# Side-chain substitutions in a minibinder against a SLAP domain

The site on this SLAP domain-containing protein from Gracilibacillus poses a problem of mixed chemistry. Tryptophans and aliphatic side chains lie among hydroxyls, amides and arginines, so a binder must cover nonpolar surface without stranding polar groups. All structures and changes in binding described here come from computation, not experiment.

Target sequence: MMQQLIFENAWDHTISDNDRKRIEQLFEETKTSASDGVLFTTIQVASNHRNDLLVTSLIHNFGESSADLTNASVQLVDKNNEDIATLQLQDDRLHMPAATSMPWTFIFPELGNKEQPDTNRTVLLSIKKSTH

Starting binder, 87 residues: GSYPLPPVKVKTPKGKTFTFKGEALFDIPNVQEYKQEVTLPSGKKKEAIFEYQQVGEDEYKLYMSLDENDPDFEEIIEAFIEFLKQQ

Backbone model:
């Protein structure tokens, strides 16, 4: 099954041509980076005026079945794999078809850095597995 | 990055005119942030940061840096909605 790049409707209507090309290029570079699972490729990091950290990422579902991320937990780690934060998702648009990649912005409250540009900050995302 | 925007004049459904002058702080899909000097119908000027987030298929959040107890808060929100229609 070939990996496909999709854009959520609001993304598709508002994204600039330059950003679309950047995301398409990143998708082509990463579309075969794994054979299964839900993985993330960081596109950019920014902070808003409320000091939230905005992590824009390409979400890859490399699996052969859909992935339901509408209520998933996403973990933010640094370059040393040290935990920074967990974000509980609640968004009905985060249903990932099989073999599909989609860009998304995750907002982590109060984790921005006002003293330095966030573009130099290395962070990674992963799905946090739930345990019972 | 941030970039300047041309001044925009908007008219709310109540017929009041506001002017927005300022910049876009960033513009990524689903999250847009603006720093604007808003000129009210009285001629009073207030600077605010506005953020527009799409959080569901038909669900949106709008943030403004002004205190929610500001007497002009609701009017400025209404004007910002009209501003967004022109962006």
């Amino acid at each position: 099954m070939m990996q496909q790049l999709i854009f959520e409707n609001a993304w598709d209507h508002t994204i600039s041509d330059n950003d679309r090309k950047r995301i398409e290029q990143l998708f082509e570079e990463t579309k075969t980076s794994a054979s299964d699972g839900v993985l993330f490729t960081t596109i950019q990091v920014a902070s808003n005026h409320r000091n939230d950290l905005l992590v824009t990422s390409l979400i890859h579902n490399f699996g052969e079945s859909s992935a339901d991320l509408t209520n998933a937990s996403v973990q933010l780690v640094d370059k040393n794999n040290e935990d920074i934060a967990t974000l509980q998702l609640q968004d009905d648009r985060l249903h990932m078809p099989a073999a599909t990649s989609m860009p998304w912005t995750f907002i982590f409250p109060e984790l921005g850095n006002k003293e330095q540009p966030d573009t130099n900050r290395t962070v990674l995302l992963s799905i946090k597995k739930s345990t019972h | 990055g941030s970039y300047p925007l041309p001044p925009v004049k908007v008219k709310t459904p109540k017929g009041k005119t506001f002017t927005f002058k300022g910049e876009a702080l960033f513009d990524i899909p689903n999250v847009q942030e603006y720093k604007q000097e808003v000129t009210l119908p009285s001629g009073k000027k207030k600077e605010a940061i506005f953020e527009y987030q799409q959080v569901g298929e038909d669900e949106y959040k709008l943030y403004m840096s002004l205190d929610e107890n500001d007497p002009d808060f609701e009017e400025i929100i209404e004007a910002f909605i009209e501003f967004l229609k022109q962006q």

The starting design is the first lead. Its residues 26 to 33 run past target W11, I15, N48, H49 and L54, while binder I49, E51 and Y63 meet the target's N48 to R50 stretch.

## Round 1: F26->W/E51->Q/Q54->Y/E57->K

If the binder takes on these four substitutions, its engagement will likely be impaired. No reliable pose emerges. In the lead, binder F26 and E51 contact target N48, and binder Q54 touches target A10. Neutralizing E51 removes its salt bridge to target R50, one possible cause among several.

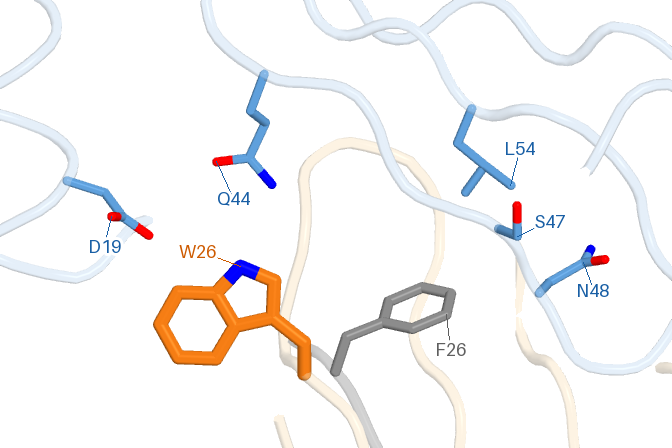
F26->W overlaid on the earlier pose near target N48 and L54, with the old side chain gray, the new orange and target residues blue. Here and below, any dashes link polar atoms that lie close in one sampled model; only those that persist from model to model count as bonds in the text.

## Round 2: I28->V/Y63->H

Where these substitutions are made, predicted affinity is preserved, and the lead stays. Binder I28 rests on target L54, which the smaller valine only grazes. Binder H63 keeps the tyrosine's contact with target R50 and adds a hydrogen bond, so losses and gains may cancel.

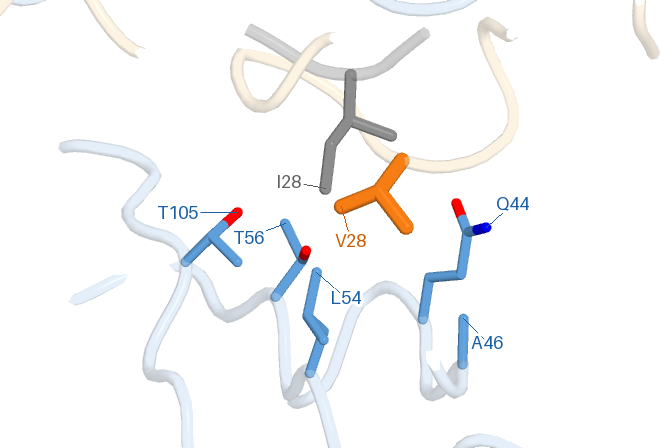
I28->V beside target Q44, L54 and T105.

## Round 3: P29->Y/N30->Q/E33->Q/I49->Q

This set on the binder sends predicted binding below the current lead's. The variant cannot be placed with confidence. It disturbs two patches at once: binder P29 and N30 against target W11, and binder E33 and I49 against target H49.

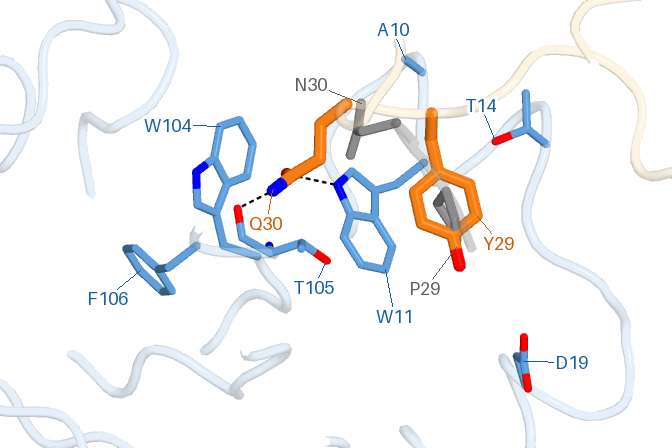
P29->Y and N30->Q near target W11 and W104.

## Round 4: Q53->N

For this variant, we would expect weaker binding than the current lead's. Binder Q53 only brushes target R50 and I107, yet shortening it by one methylene leaves no dependable pose. Such faint contacts do not explain the loss.

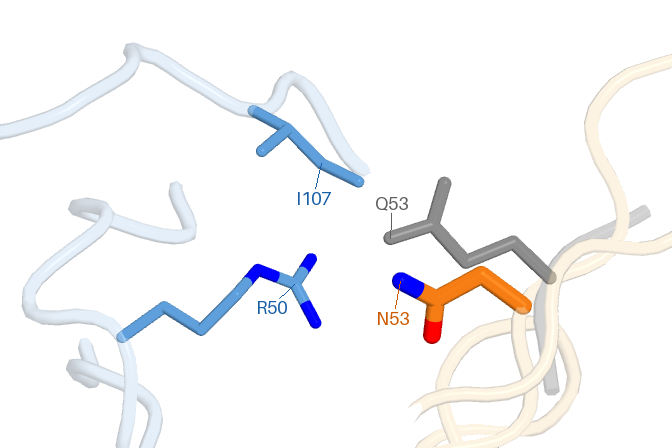
Q53->N near target R50 and I107.

## Round 5: K14->S

Taken on its own, K14->S appears to favor binding in the model, and the variant becomes the lead. Neither side chain steadily touches the target, so the effect is presumably indirect. Binder I28 gains contact with target Q44, and V31 with target T105. Binder P29 leaves target I15 and forms a backbone hydrogen bond to target T105.

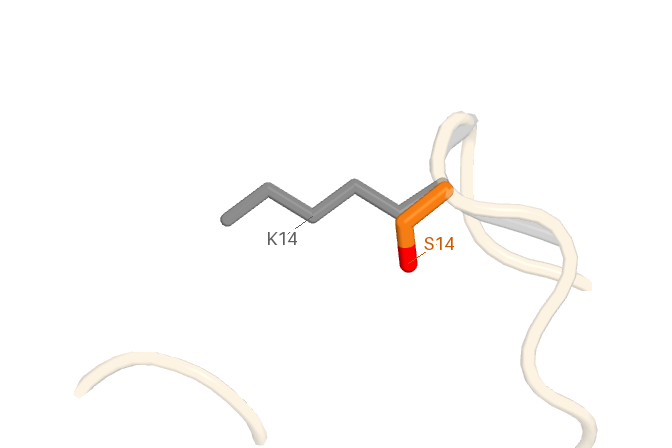
K14->S, with the old binder overlaid on the new pose and no target residue close enough to draw.

## Round 6: E33->Y/Y63->K

If the binder takes on this pair, its engagement will likely be severely impaired. No trustworthy pose remains. Binder E33 hydrogen-bonds to target H49 in the lead, and binder Y63 lies against target H49 and R50. Lysine may be repelled by that arginine, though the bulky tyrosine at 33 could also contribute.

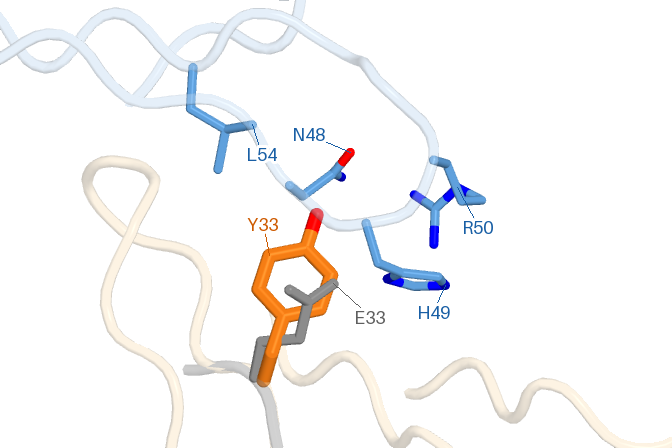
E33->Y overlaid on the earlier pose near target N48, H49 and R50.

## Round 7: N30->R/V31->A/E33->D/V55->A

Where these substitutions are made, predicted affinity falls steeply. The model finds no convincing pose. The alanines trim side chains that touch the target, binder V31 at L54 and T105 and binder V55 at R93. Arginine replaces a compact amide at target W11 and T105, and aspartate shortens the reach toward target H49. Their effects cannot be separated.

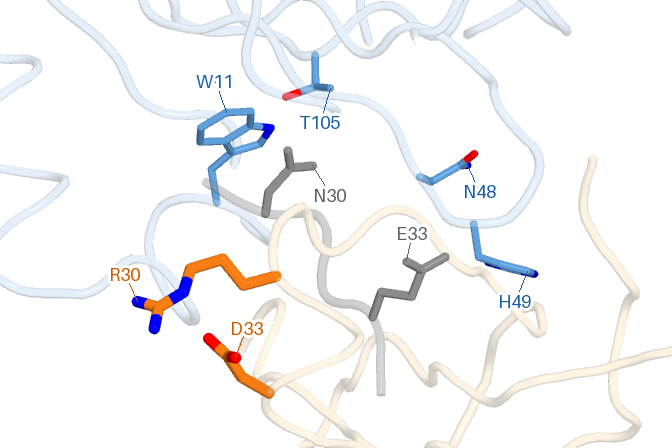
N30->R and E33->D overlaid on the earlier pose near target W11, T105 and H49.

## Round 8: I28->T/N30->Q/E33->I/E51->D

This combination on the binder raises predicted binding above the current lead's, and all four substitutions are carried forward.

The pose shifts. Binder residue 28 leaves target Q44 and L54 to lie against W11 and hydrogen-bond to T105, which isoleucine's side chain cannot do. Binder Q30 hydrogen-bonds to target W11 and the T105 backbone, and contacts W104. Binder F26 moves from target N48 onto Q44, A46 and T105.

There are losses too. Binder I33 retains contact with target N48 but gives up the hydrogen bonds to H49, and binder D51 loses the salt bridge to target R50. The new arrangement seems to outweigh these, although no single substitution can be credited.

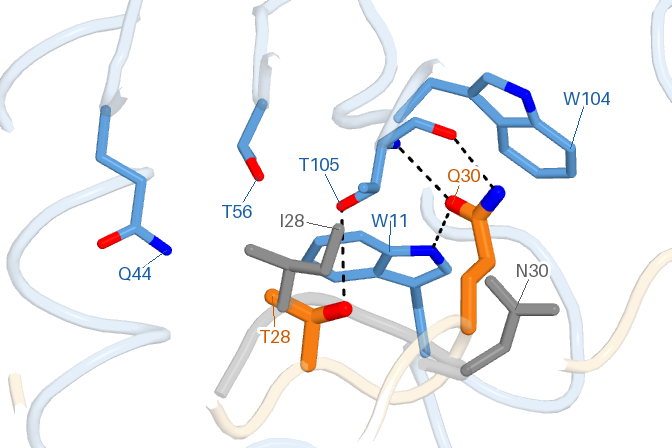
I28->T and N30->Q near target W11, W104 and T105, with the old binder overlaid on the new pose.

## Round 9: F26->S/T28->I/Q30->H/E57->Q

For this variant, we would expect far weaker binding than the current lead's. Its pose is unresolved. The binder loses the F26 ring and the T28 hydroxyl, both in contact with target T105, and the Q30 amide that bonds to target W11. Binder E57 also loses its charge beside target R93.

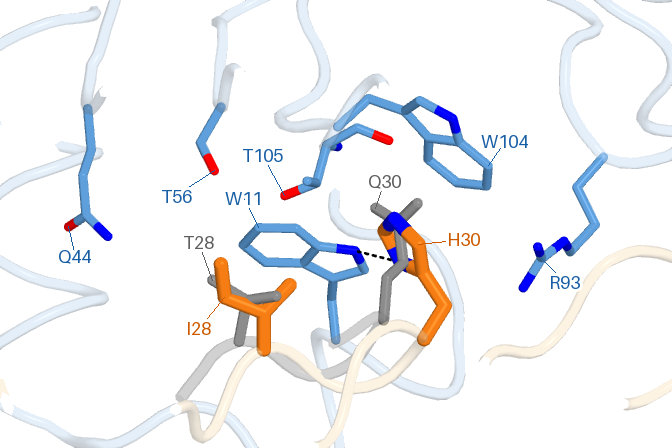
Q30->H and T28->I near target W11 and T105.

## Round 10: Q30->N/D51->E

Taken together, these reversions appear to favor binding in the model, and the variant becomes the lead. Binder N30 makes the same contacts as glutamine with a shorter side chain. Binder E51 keeps the hydrogen bond to target N48, packs against it and recovers the salt bridge to R50. Glutamate's longer reach is a plausible, though not isolated, source of the gain.

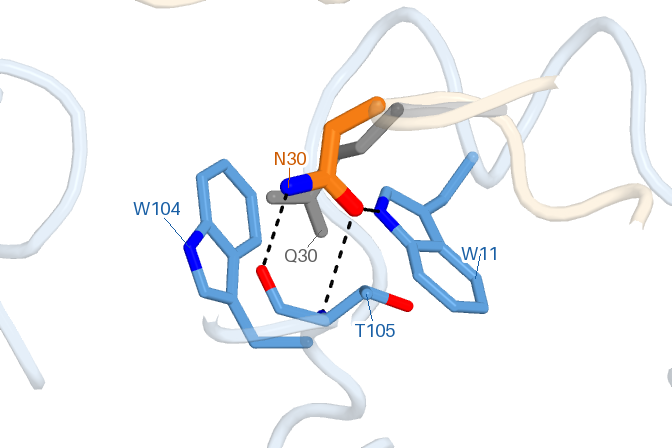
Q30->N beside target W11, W104 and T105.

## Round 11: F26->Y/N30->Q

If the binder takes on these substitutions, its engagement will likely be greatly impaired. No credible pose is found. Glutamine at 30 was accommodated in round 8, so suspicion falls on tyrosine, whose hydroxyl may fit poorly where binder F26 meets target Q44, A46, L54 and T105.

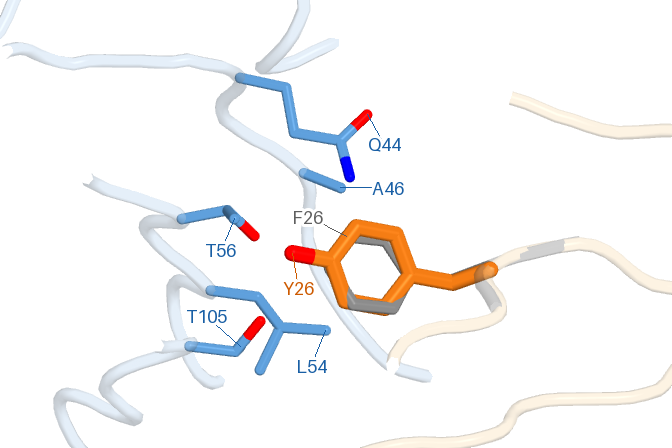
F26->Y overlaid on the earlier pose near target A46, L54 and T105.

## Round 12: G1->M/T28->S

Where this pair is introduced, predicted affinity drops sharply. Binder S28 keeps the contact with target W11 and the hydrogen bond to T105, and residue 1 still only skims target Q44. Threonine's methyl may help fill the site, but the contacts leave the drop unexplained.

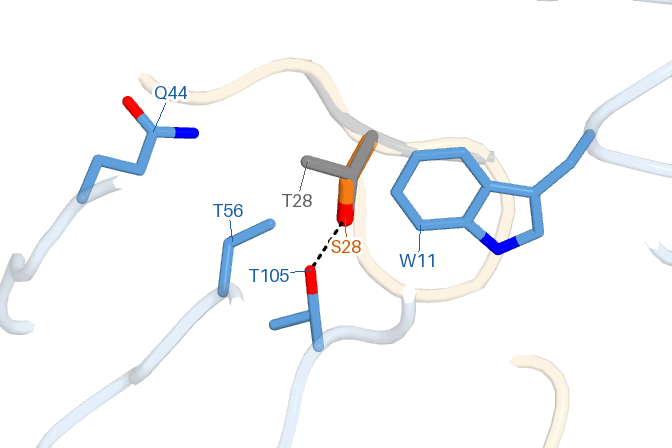
T28->S near target W11 and T105.

## Round 13: P29->L

P29->L on the binder puts predicted binding far below the current lead's. Proline nestles against target A10, W11 and I15, whereas leucine keeps only W11 of these and reaches E8. Binder N30 also loses its hydrogen bond to target W11. Proline's rigid ring probably both fits this surface and positions its neighbor.

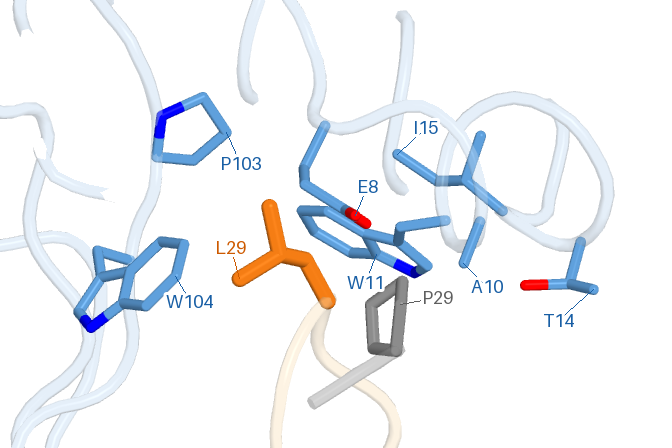
P29->L near target E8, A10, W11 and I15.

## Round 14: Q54->E/S65->D

For this variant, we would expect weaker binding than the current lead's. Binder Q54 hydrogen-bonds to target R93. Glutamate keeps the backbone bond and forms a salt bridge, but brings its charge close to target E8, a repulsion that may offset the gain. Binder D65 still touches target H49, while binder N30 loses its bond to target W11.

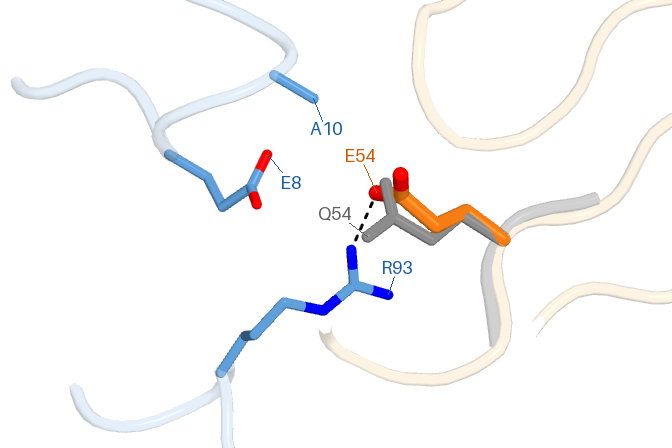
Q54->E near target E8, A10 and R93.

## Round 15: T28->E

Taken on its own, T28->E appears to disfavor binding strongly in the model. The variant has no reliable pose. Binder T28 fits against target W11 while bonding to T105, and a longer, charged side chain is probably hard to bury there.

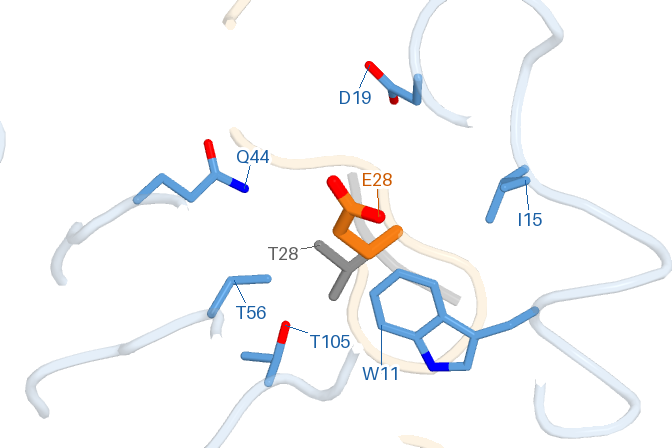
T28->E overlaid on the earlier pose near target W11, D19 and T105.

## Round 16: F26->S/Q54->A

If the binder takes on both substitutions, its engagement will likely be badly impaired. Its placement becomes uncertain. Serine cannot replace the ring's coverage of target Q44, A46, L54 and T105, and alanine lacks the amide that bonds to target R93. Either loss could matter.

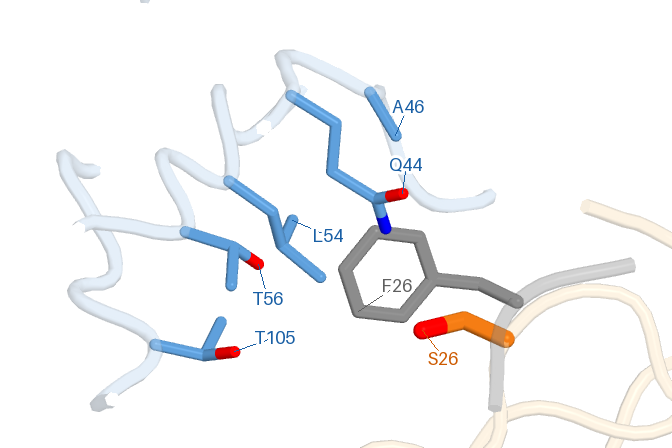
F26->S near target A46, L54 and T105.

## Round 17: S65->E

Where S65->E is made, predicted affinity slips. Both side chains touch target H49, so the contacts offer no explanation. Together with round 14, the result suggests that an acid is unhelpful at this binder position.

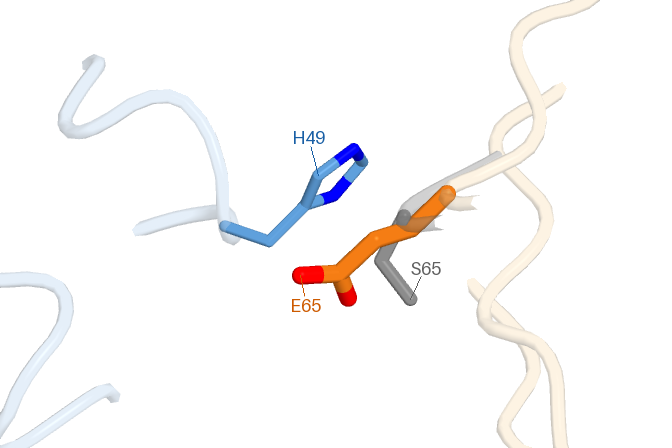
S65->E beside target H49.

## Round 18: V31->L/Y63->F

This pair on the binder leaves predicted binding far below the current lead's. Binder L31 adds target L54 to valine's contacts with T105 and I107, and binder F63 still lies against target R50. Crowding by leucine or loss of the tyrosine hydroxyl may be responsible, but the contacts do not show which.

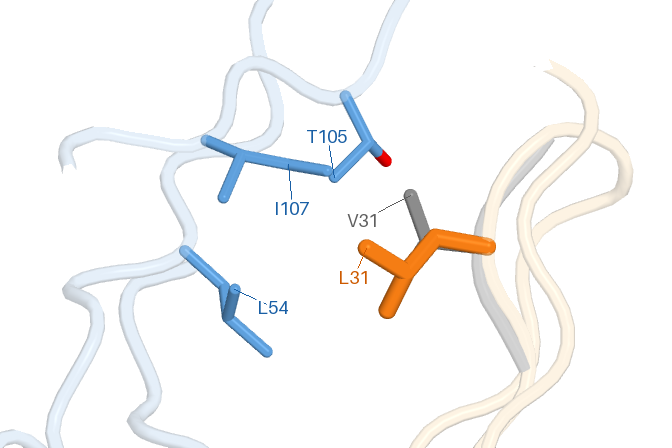
V31->L near target L54, T105 and I107.

## The final design

The round 10 lead is the best overall, with a confidently modelled interface and much stronger predicted binding than the start. It differs from the start by K14->S/I28->T/E33->I.

Final binder: GSYPLPPVKVKTPSGKTFTFKGEALFDTPNVQIYKQEVTLPSGKKKEAIFEYQQVGEDEYKLYMSLDENDPDFEEIIEAFIEFLKQQ

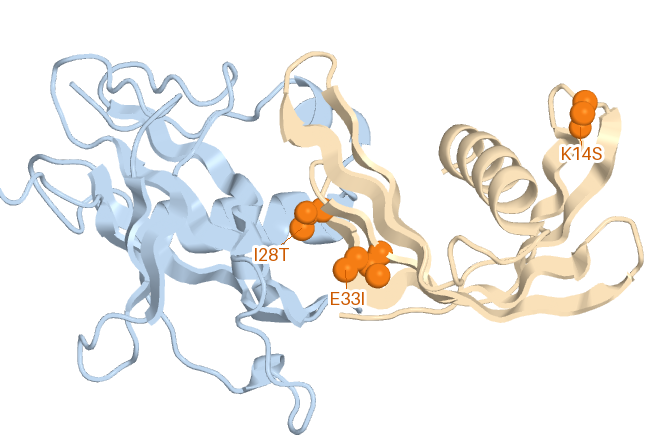
The final complex, with the target pale blue, the binder pale orange and the substituted side chains as orange spheres.

## What this target wants

The predictions favor a closely fitted binder segment across target W11 and T105: phenylalanine at 26, threonine at 28, proline at 29, a hydrogen-bonding amide at 30 and valine at 31. Single substitutions support T28 and P29 most directly, while the other preferences rest on combinations.

Around this core, they favor binder E51 reaching target N48 and R50, with Y63 against that arginine and I33 against N48. Neutral glutamines at binder positions 53 and 54 suit target I107 and R93, respectively, and serine is preferred to lysine at 14, away from the interface.

The predictions disfavor acids at binder positions 28 and 65, and possibly at 54, along with variants that resize the ring at 26 or the valine at 31. An added salt bridge or nonpolar contact does not by itself ensure better predicted binding.